# Nanobody mutations against an archaeal DUF424 domain-containing protein

The starting design was a 122-residue nanobody modelled against an archaeal DUF424 domain-containing protein, lying mainly across its strands. Structures and binding outcomes alike were computed, not measured. Numbering is sequential along each chain.

Target: MSWFFIKLHTSPNGVVLAVCDAELLGKTIEAEDGLKLEVSEKFYGGEKVDEEELIRLLSEASFSNLLGEKAVKIAIDNGFAHPNSVISFGGVPHLIIMHL

Starting nanobody: QVQLAESGGGLVQAGGSLRLSCAASGRDFITYVMGWFRQAPGKERDFVAGIQVFPESTYYADSVKGRFTITRDNYKNTLYLQMDSLKPEDTAVYYCKGYIFNISTQKWEYVWGQGTLVTVSS

Predicted structure:
């Protein structure tokens, strides 16, 4: 059973769904070259949800930011994005999904 | 395609200051993480300073902490490195690097600039 943290960010330009694998929250991911990405509670630290709820949220979101092997796999396996859109930061998959 | 261009390098006396700029050009992109790197003659390219855009967070190599300051101008999509108390050992070609989402292609890119030379004389 996999858990995820999600947070909705509302702006004049729309709603952003931030998602990370639950185990990543609060961690700092370091790339081999020294660049860092903080899995910030301010951006990702919201509700804890399971896979079924994540899929529902992804189907409704116009802009999603997904960080983590499990969250990204779910998005790809359910057809929300193509694998070519995924990049690795410090060994952690990262994906942006936009509906234009 | 997003391109990064460094400027502001030059010759400066030890103890002096210099400000480097890294301008991001191209259309419709989101910057997530950027950083400065440097390569001294005969050495590997080393990390100098980095910035995460949201929430904003900066971090530095130990050798430059307290002397260098990384900042970013959101309006200009420009990254800066303020270098104070410069030492001859800071002599290097300075490169910027970006971890950028290109909205037009909907793809992530790791982008390097071409470099700008900083020479610190004693």
């Amino acid at each position: 059973m996999s858990w995820f943290f999600i947070k909705l960010h509302t702006s004049p330009n729309g709603v952003v769904l931030a998602v990370c694998d639950a185990e990543l929250l609060g961690k700092t991911i370091e790339a081999e070259d020294g660049l860092k990405l903080e899995v910030s509670e301010k951006f990702y630290g919201g509700e804890k949800v399971d896979e079924e709820e994540l899929i529902r949220l992804l189907s409704e979101a116009s802009f999603s930011n997904l960080l983590g092997e499990k969250a990204v796999k779910i998005a790809i396996d359910n057809g929300f994005a193509h694998p070519n859109s995924v990049i690795s930061f410090g060994g952690v998959p990262h994906l942006i999904i936009m509906h234009l | 395609q997003v391109q990064l261009a460094e400027s502001g390098g030059g010759l400066v006396q030890a103890g002096g200051s210099l400000r480097l700029s890294c301008a991001a050009s191209g259309r419709d992109f989101i910057t997530y993480v950027m950083g400065w790197f440097r390569q001294a003659p005969g050495k590997e390219r080393d990390f100098v300073a980095g910035i995460q855009v949201f929430p904003e967070s900066t971090y530095y190599a130990d050798s430059v902490k307290g002397r260098f300051t990384i900042t970013r101008d959101n309006y200009k999509n420009t990254l800066y490195l303020q270098m104070d108390s410069l030492k001859p050992e800071d002599t290097a070609v300075y490169y910027c690097k970006g971890y950028i989402f290109n909205i037009s292609t909907q793809k992530w890119e790791y982008v390097w600039g071409q470099g700008t030379l900083v020479t610190v004389s004693s």

The binder's CDR2 ran along target residues K36 to F43, while framework F37 and F47 met the target's D33 to L35. CDR3 formed a salt bridge to D33 and covered a largely hydrophobic patch of I87, F89, H94, I96 and M98. CDR1 touched both regions. Each variant was built on the best design so far, the incumbent, and compared with it.

## G35Y

G35Y, in CDR1, sent computed binding far down. The glycine had only grazed target L35, and with tyrosine no reliable binding arrangement emerged. There was probably no room for a ring.

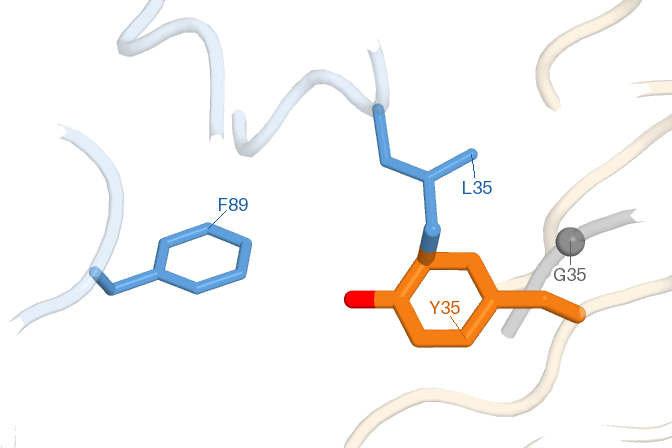
G35Y beside target L35 and F89, with the old side chain gray, the new one orange and target residues blue. Here and below, any dashes link polar atoms that lie close in one sampled model; the text counts only contacts that most of the models share.

## Y32F and S57T

Y32F in CDR1 with S57T in CDR2 ranked higher and became the incumbent. The tyrosine had contacted target H94, while phenylalanine also reached N65 and I96, perhaps settling closer without the hydroxyl. Threonine, like serine, only brushed target E38. Neither mutation was tested alone.

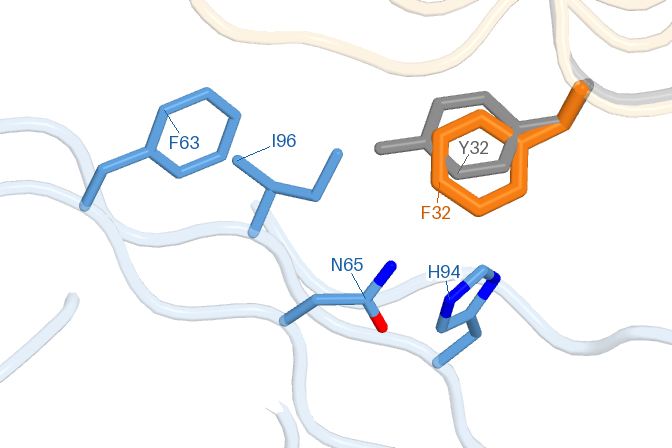
Y32F with target F63, N65, H94 and I96.

## T57I

With T57I, computed binding went up, and the mutation was carried forward. Isoleucine rested against target E38, which threonine had scarcely reached, plausibly using the nonpolar stem of the glutamate. Elsewhere, binder Y99 gained packing against H94, and binder Q106 lost a hydrogen bond to M98's backbone.

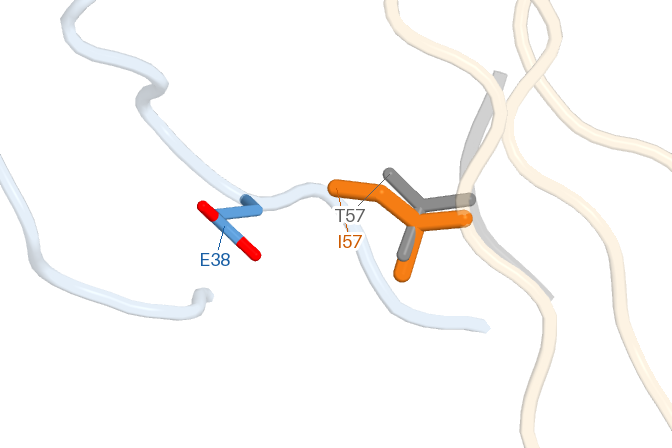
T57I with target E38.

## V33P and W108N

Combining V33P in CDR1 and W108N in CDR3 gave a far lower rank. In the incumbent, the tryptophan covered target I87, H94, L95 and I96 and hydrogen-bonded to S85's backbone. Asparagine met only I96, bonding to its backbone. Proline contacted target F89 instead of L35. Lost hydrophobic cover, a distorted CDR1 or both could explain the drop.

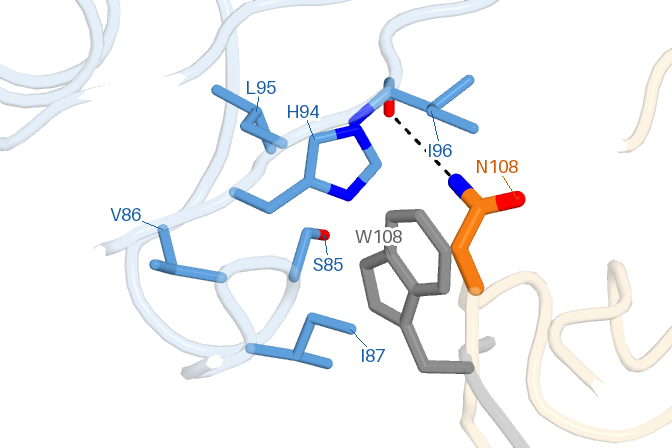
W108N with target S85, I87, H94, L95 and I96.

## F32N and Y99Q

F32N together with Y99Q in CDR3 lowered computed binding sharply. Asparagine gave up the packing against target H94 and I96, only skimming L37 and H94. Glutamine kept I87 but lost F89 and H94, hydrogen bond included. These smaller polar amides probably covered the patch poorly.

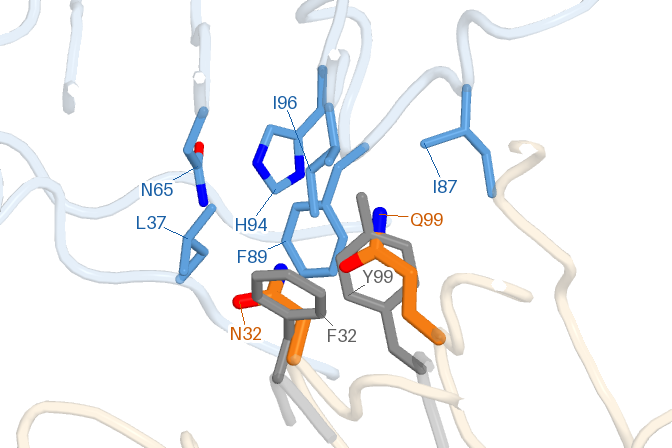
F32N and Y99Q with target L37, I87, F89, H94 and I96.

## F32H and I57W

The variant carrying F32H and I57W ranked far lower. Histidine exchanged target H94 and I96 for L37. Tryptophan added T28 and K36 to its E38 contact, but binder Q52 lost its packing against L37 and E38. The bulky ring may have disturbed CDR2, though the two effects could not be separated.

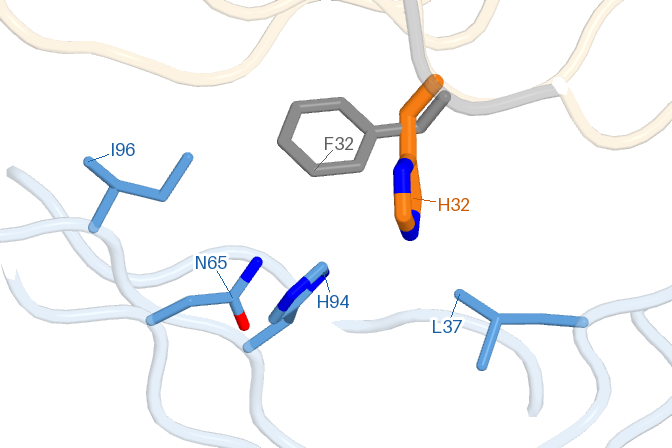
F32H with target L37, N65, H94 and I96.

## Y99W

Computed binding fell a long way with Y99W. Tryptophan kept target I87, F89 and H94 and added L37, but lost the hydrogen bond to H94. The extra contact apparently could not offset that loss or the difficulty of fitting a larger ring.

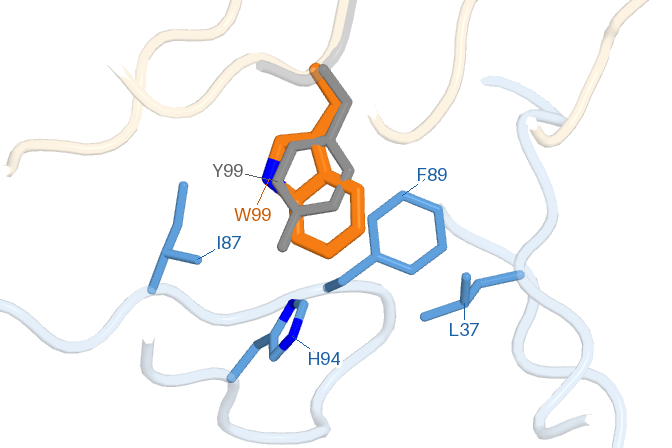
Y99W with target L37, I87, F89 and H94.

## Y99L

Y99L ranked lower. Leucine retained only target F89, losing I87 and H94, and binder Y110 no longer bonded to S88's backbone. Hydrophobicity alone seemed insufficient without tyrosine's reach and hydroxyl.

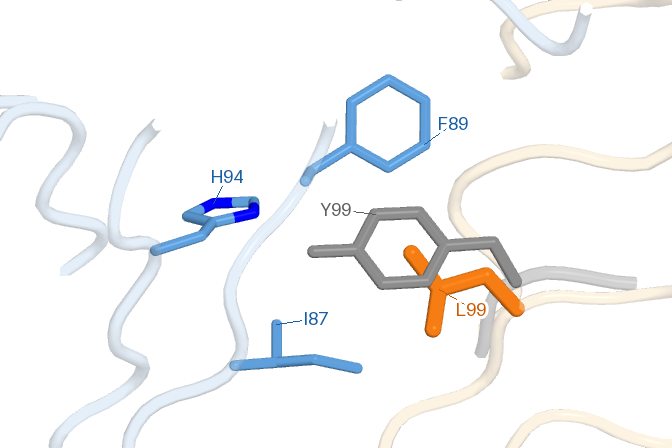
Y99L with target I87, F89 and H94.

## F32R

F32R brought computed binding down. Arginine lay against target L37 instead of H94 and I96 and formed no salt bridge. This single mutation suggested that the site suited a nonpolar ring better than a flexible, charged chain.

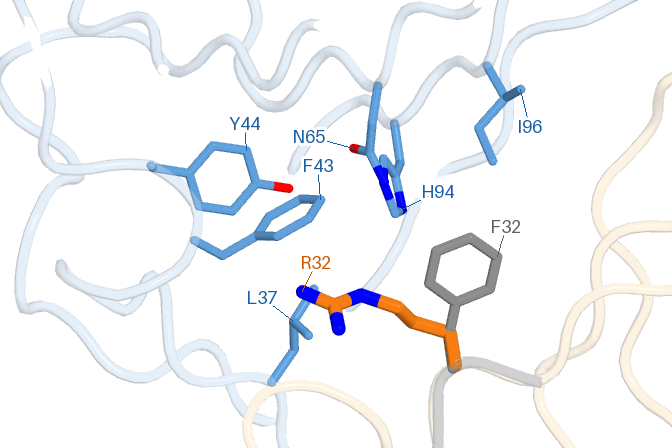
F32R with target L37, N65, H94 and I96.

## Y59Q

Y59Q, in CDR2, placed the variant far below the incumbent. Glutamine still touched target K36 but lost both the hydrogen bond to its backbone and the packing against L35. Binder Y99 also lost packing against H94. The tyrosine probably helped anchor CDR2 along this strand.

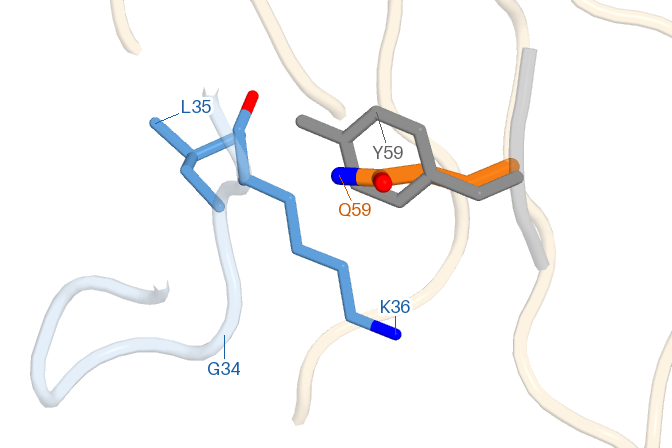
Y59Q with target G34, L35 and K36.

## K97G and Y99T

With K97G and Y99T, both in CDR3, computed binding went down. Glycine removed the salt bridge to target D33, and the short threonine held only I87, losing F89 and H94. Either loss could have mattered, so the salt bridge's own contribution remained uncertain.

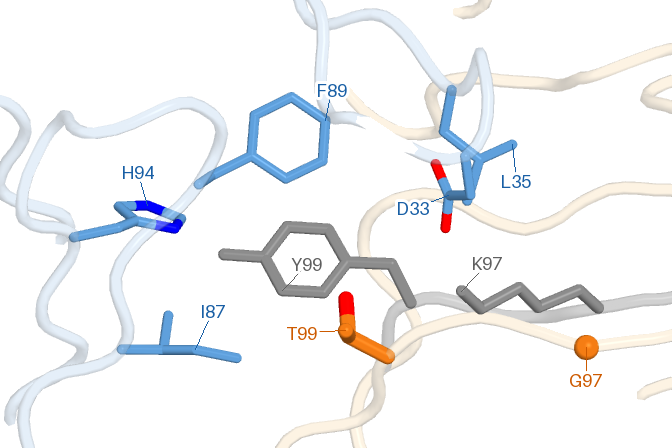
K97G and Y99T with target D33, I87, F89 and H94.

## F32L and G35S

Pairing F32L with G35S produced a much lower rank. Leucine left target H94 and I96 and only grazed N65. Serine remained marginal to target L35, but binder F37 and Y59 both lost that residue, and Y59 lost its bond to K36. Even a small side chain at 35 may have crowded the interface, although leucine could equally have been responsible.

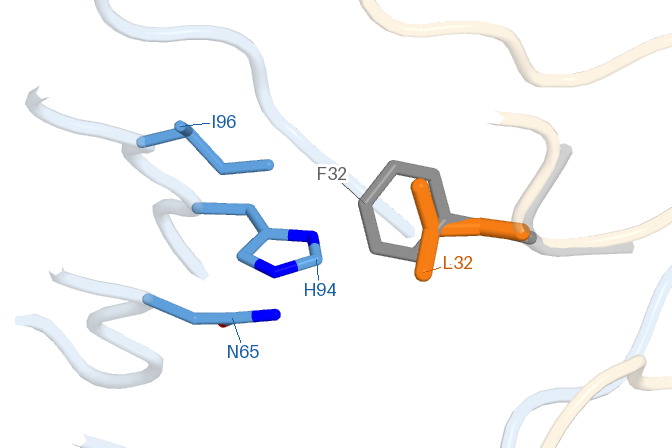
F32L with target N65, H94 and I96.

## Q52F

Q52F, in CDR2, caused a steep fall in computed binding. Glutamine had lain against target L37 and E38 and hydrogen-bonded to E38's backbone. With phenylalanine, no dependable complex was predicted, perhaps because its ring was bulky and could not make that bond.

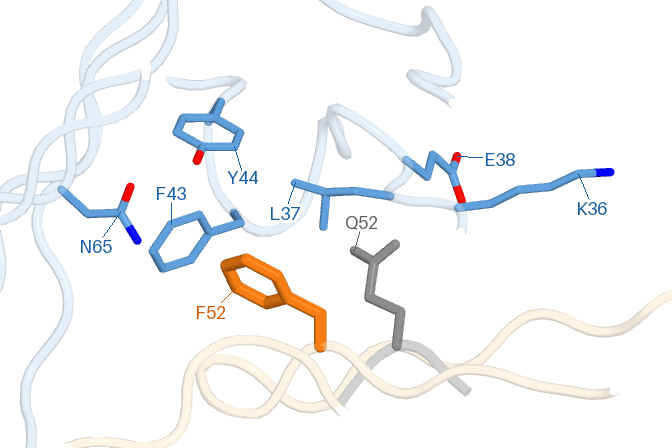
Q52F with target K36, L37 and E38.

## W108L

W108L ranked higher and took over as incumbent. Leucine kept target I87, H94, L95 and I96 while giving up the bond to S85's backbone. Binder F101 gained contact with M98, and F32 lost H94. A compact aliphatic side chain may have fitted the patch more easily, though the contacts alone did not explain the gain.

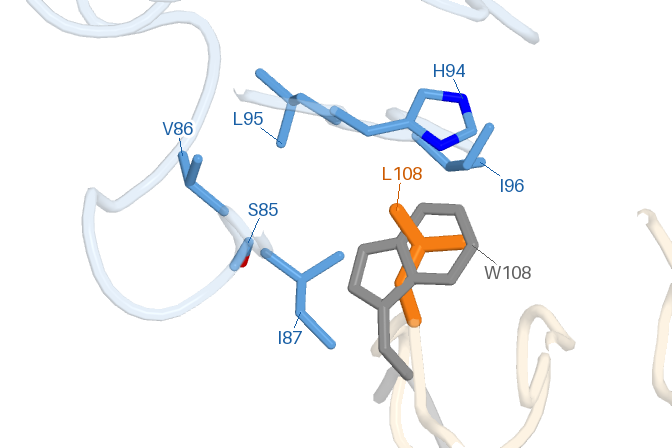
W108L with target S85, I87, H94, L95 and I96.

## Y99K

Under Y99K, computed binding declined. Lysine touched and hydrogen-bonded to target H94 but lost I87 and F89. Binder Y59 and K97 also lost L35, and Y59 its bond to K36. A hydrogen bond without the ring's packing appeared insufficient.

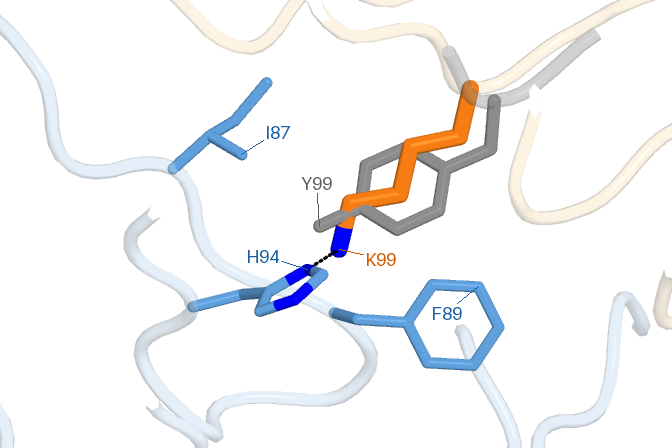
Y99K with target I87, F89 and H94.

## L108Y

L108Y dropped the variant far down the ranking. Tyrosine retained target I87, H94, L95 and I96 and added a hydrogen bond to H94, while binder F32 regained H94. These contacts did not account for the result, and size alone could not either, since the larger tryptophan had been tolerated.

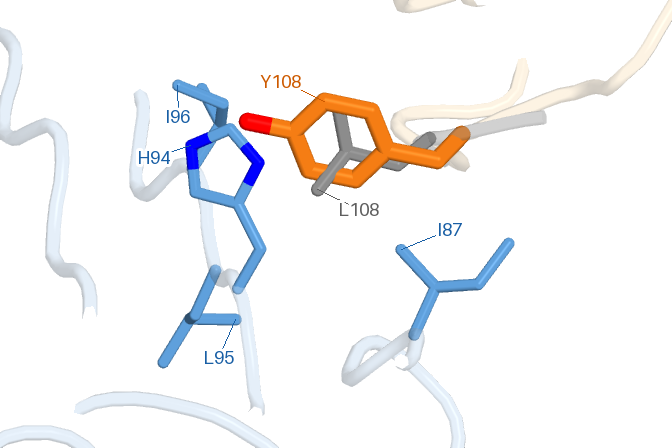
L108Y with target I87, H94, L95 and I96.

## Y99F and I103L

Y99F plus I103L, both in CDR3, reduced computed binding. Phenylalanine preserved the packing against target I87, F89 and H94 but lacked the hydrogen bond. Leucine, like isoleucine, met target M98. Binder F101 shifted from M98 to F63, and Y59 lost L35 and its bond to K36. The missing hydroxyl was a plausible cause, but was not isolated.

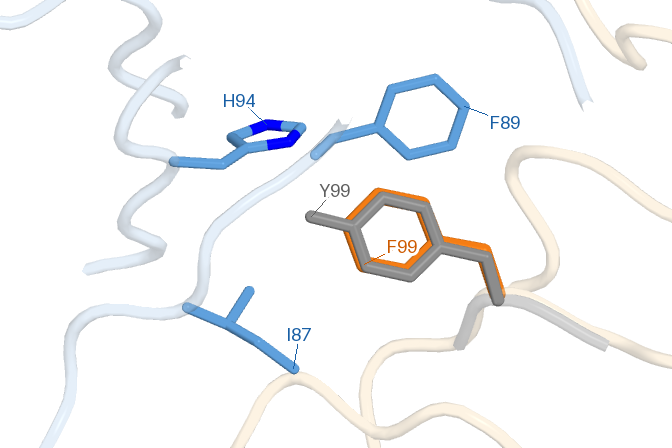
Y99F with target I87, F89 and H94.

## Q52H

Q52H left computed binding essentially unchanged, and the incumbent stayed. Histidine reproduced glutamine's contacts with target L37 and E38, including the hydrogen bond to E38's backbone. Set against Q52F, this suggested that a ring was acceptable here if it could supply that bond.

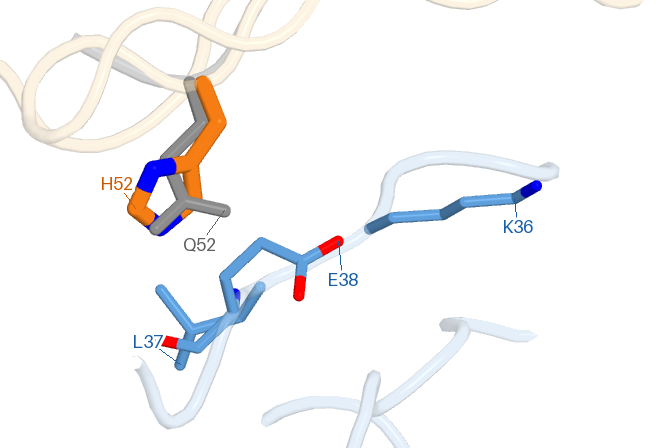
Q52H with target K36, L37 and E38.

## The final design

The best design carried Y32F, S57I (by way of threonine) and W108L. It ranked far higher than the start, with a confidently predicted interface.

Final nanobody: QVQLAESGGGLVQAGGSLRLSCAASGRDFITFVMGWFRQAPGKERDFVAGIQVFPEITYYADSVKGRFTITRDNYKNTLYLQMDSLKPEDTAVYYCKGYIFNISTQKLEYVWGQGTLVTVSS

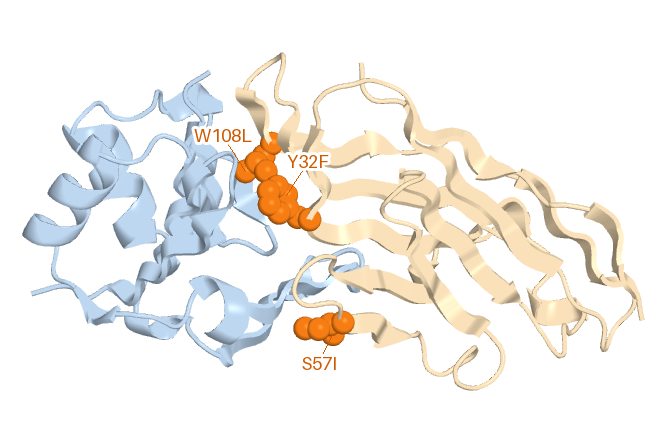
The final complex, with the target pale blue, the binder pale orange and side chains that differ from the start as orange spheres.

## What this target wants

On the patch around target I87, F89, H94 and I96, the predictions favored closely fitted hydrophobic cover. Tyrosine at binder position 99 combined ring packing with a hydrogen bond to H94, and every variant replacing it ranked lower. Leucine was preferred at 108, ahead of tryptophan and well ahead of tyrosine. Phenylalanine was favored at 32, though only its advantage over arginine was isolated. Binder F101, I103 and Y110 completed this surface, with their individual importance untested.

Along target L35 to E38, the predictions favored partners for the strand's backbone: tyrosine at binder position 59, and glutamine or histidine at 52. Isoleucine at 57 added useful packing. Binder K97 paired with target D33, but was never changed alone.

The modelled results argued against bulk at 35, where glycine was safest, phenylalanine at 52, glutamine at 59, and polar or charged replacements for the rings at 32 and 99. Extra contacts did not guarantee better computed binding, as Y99W and L108Y showed.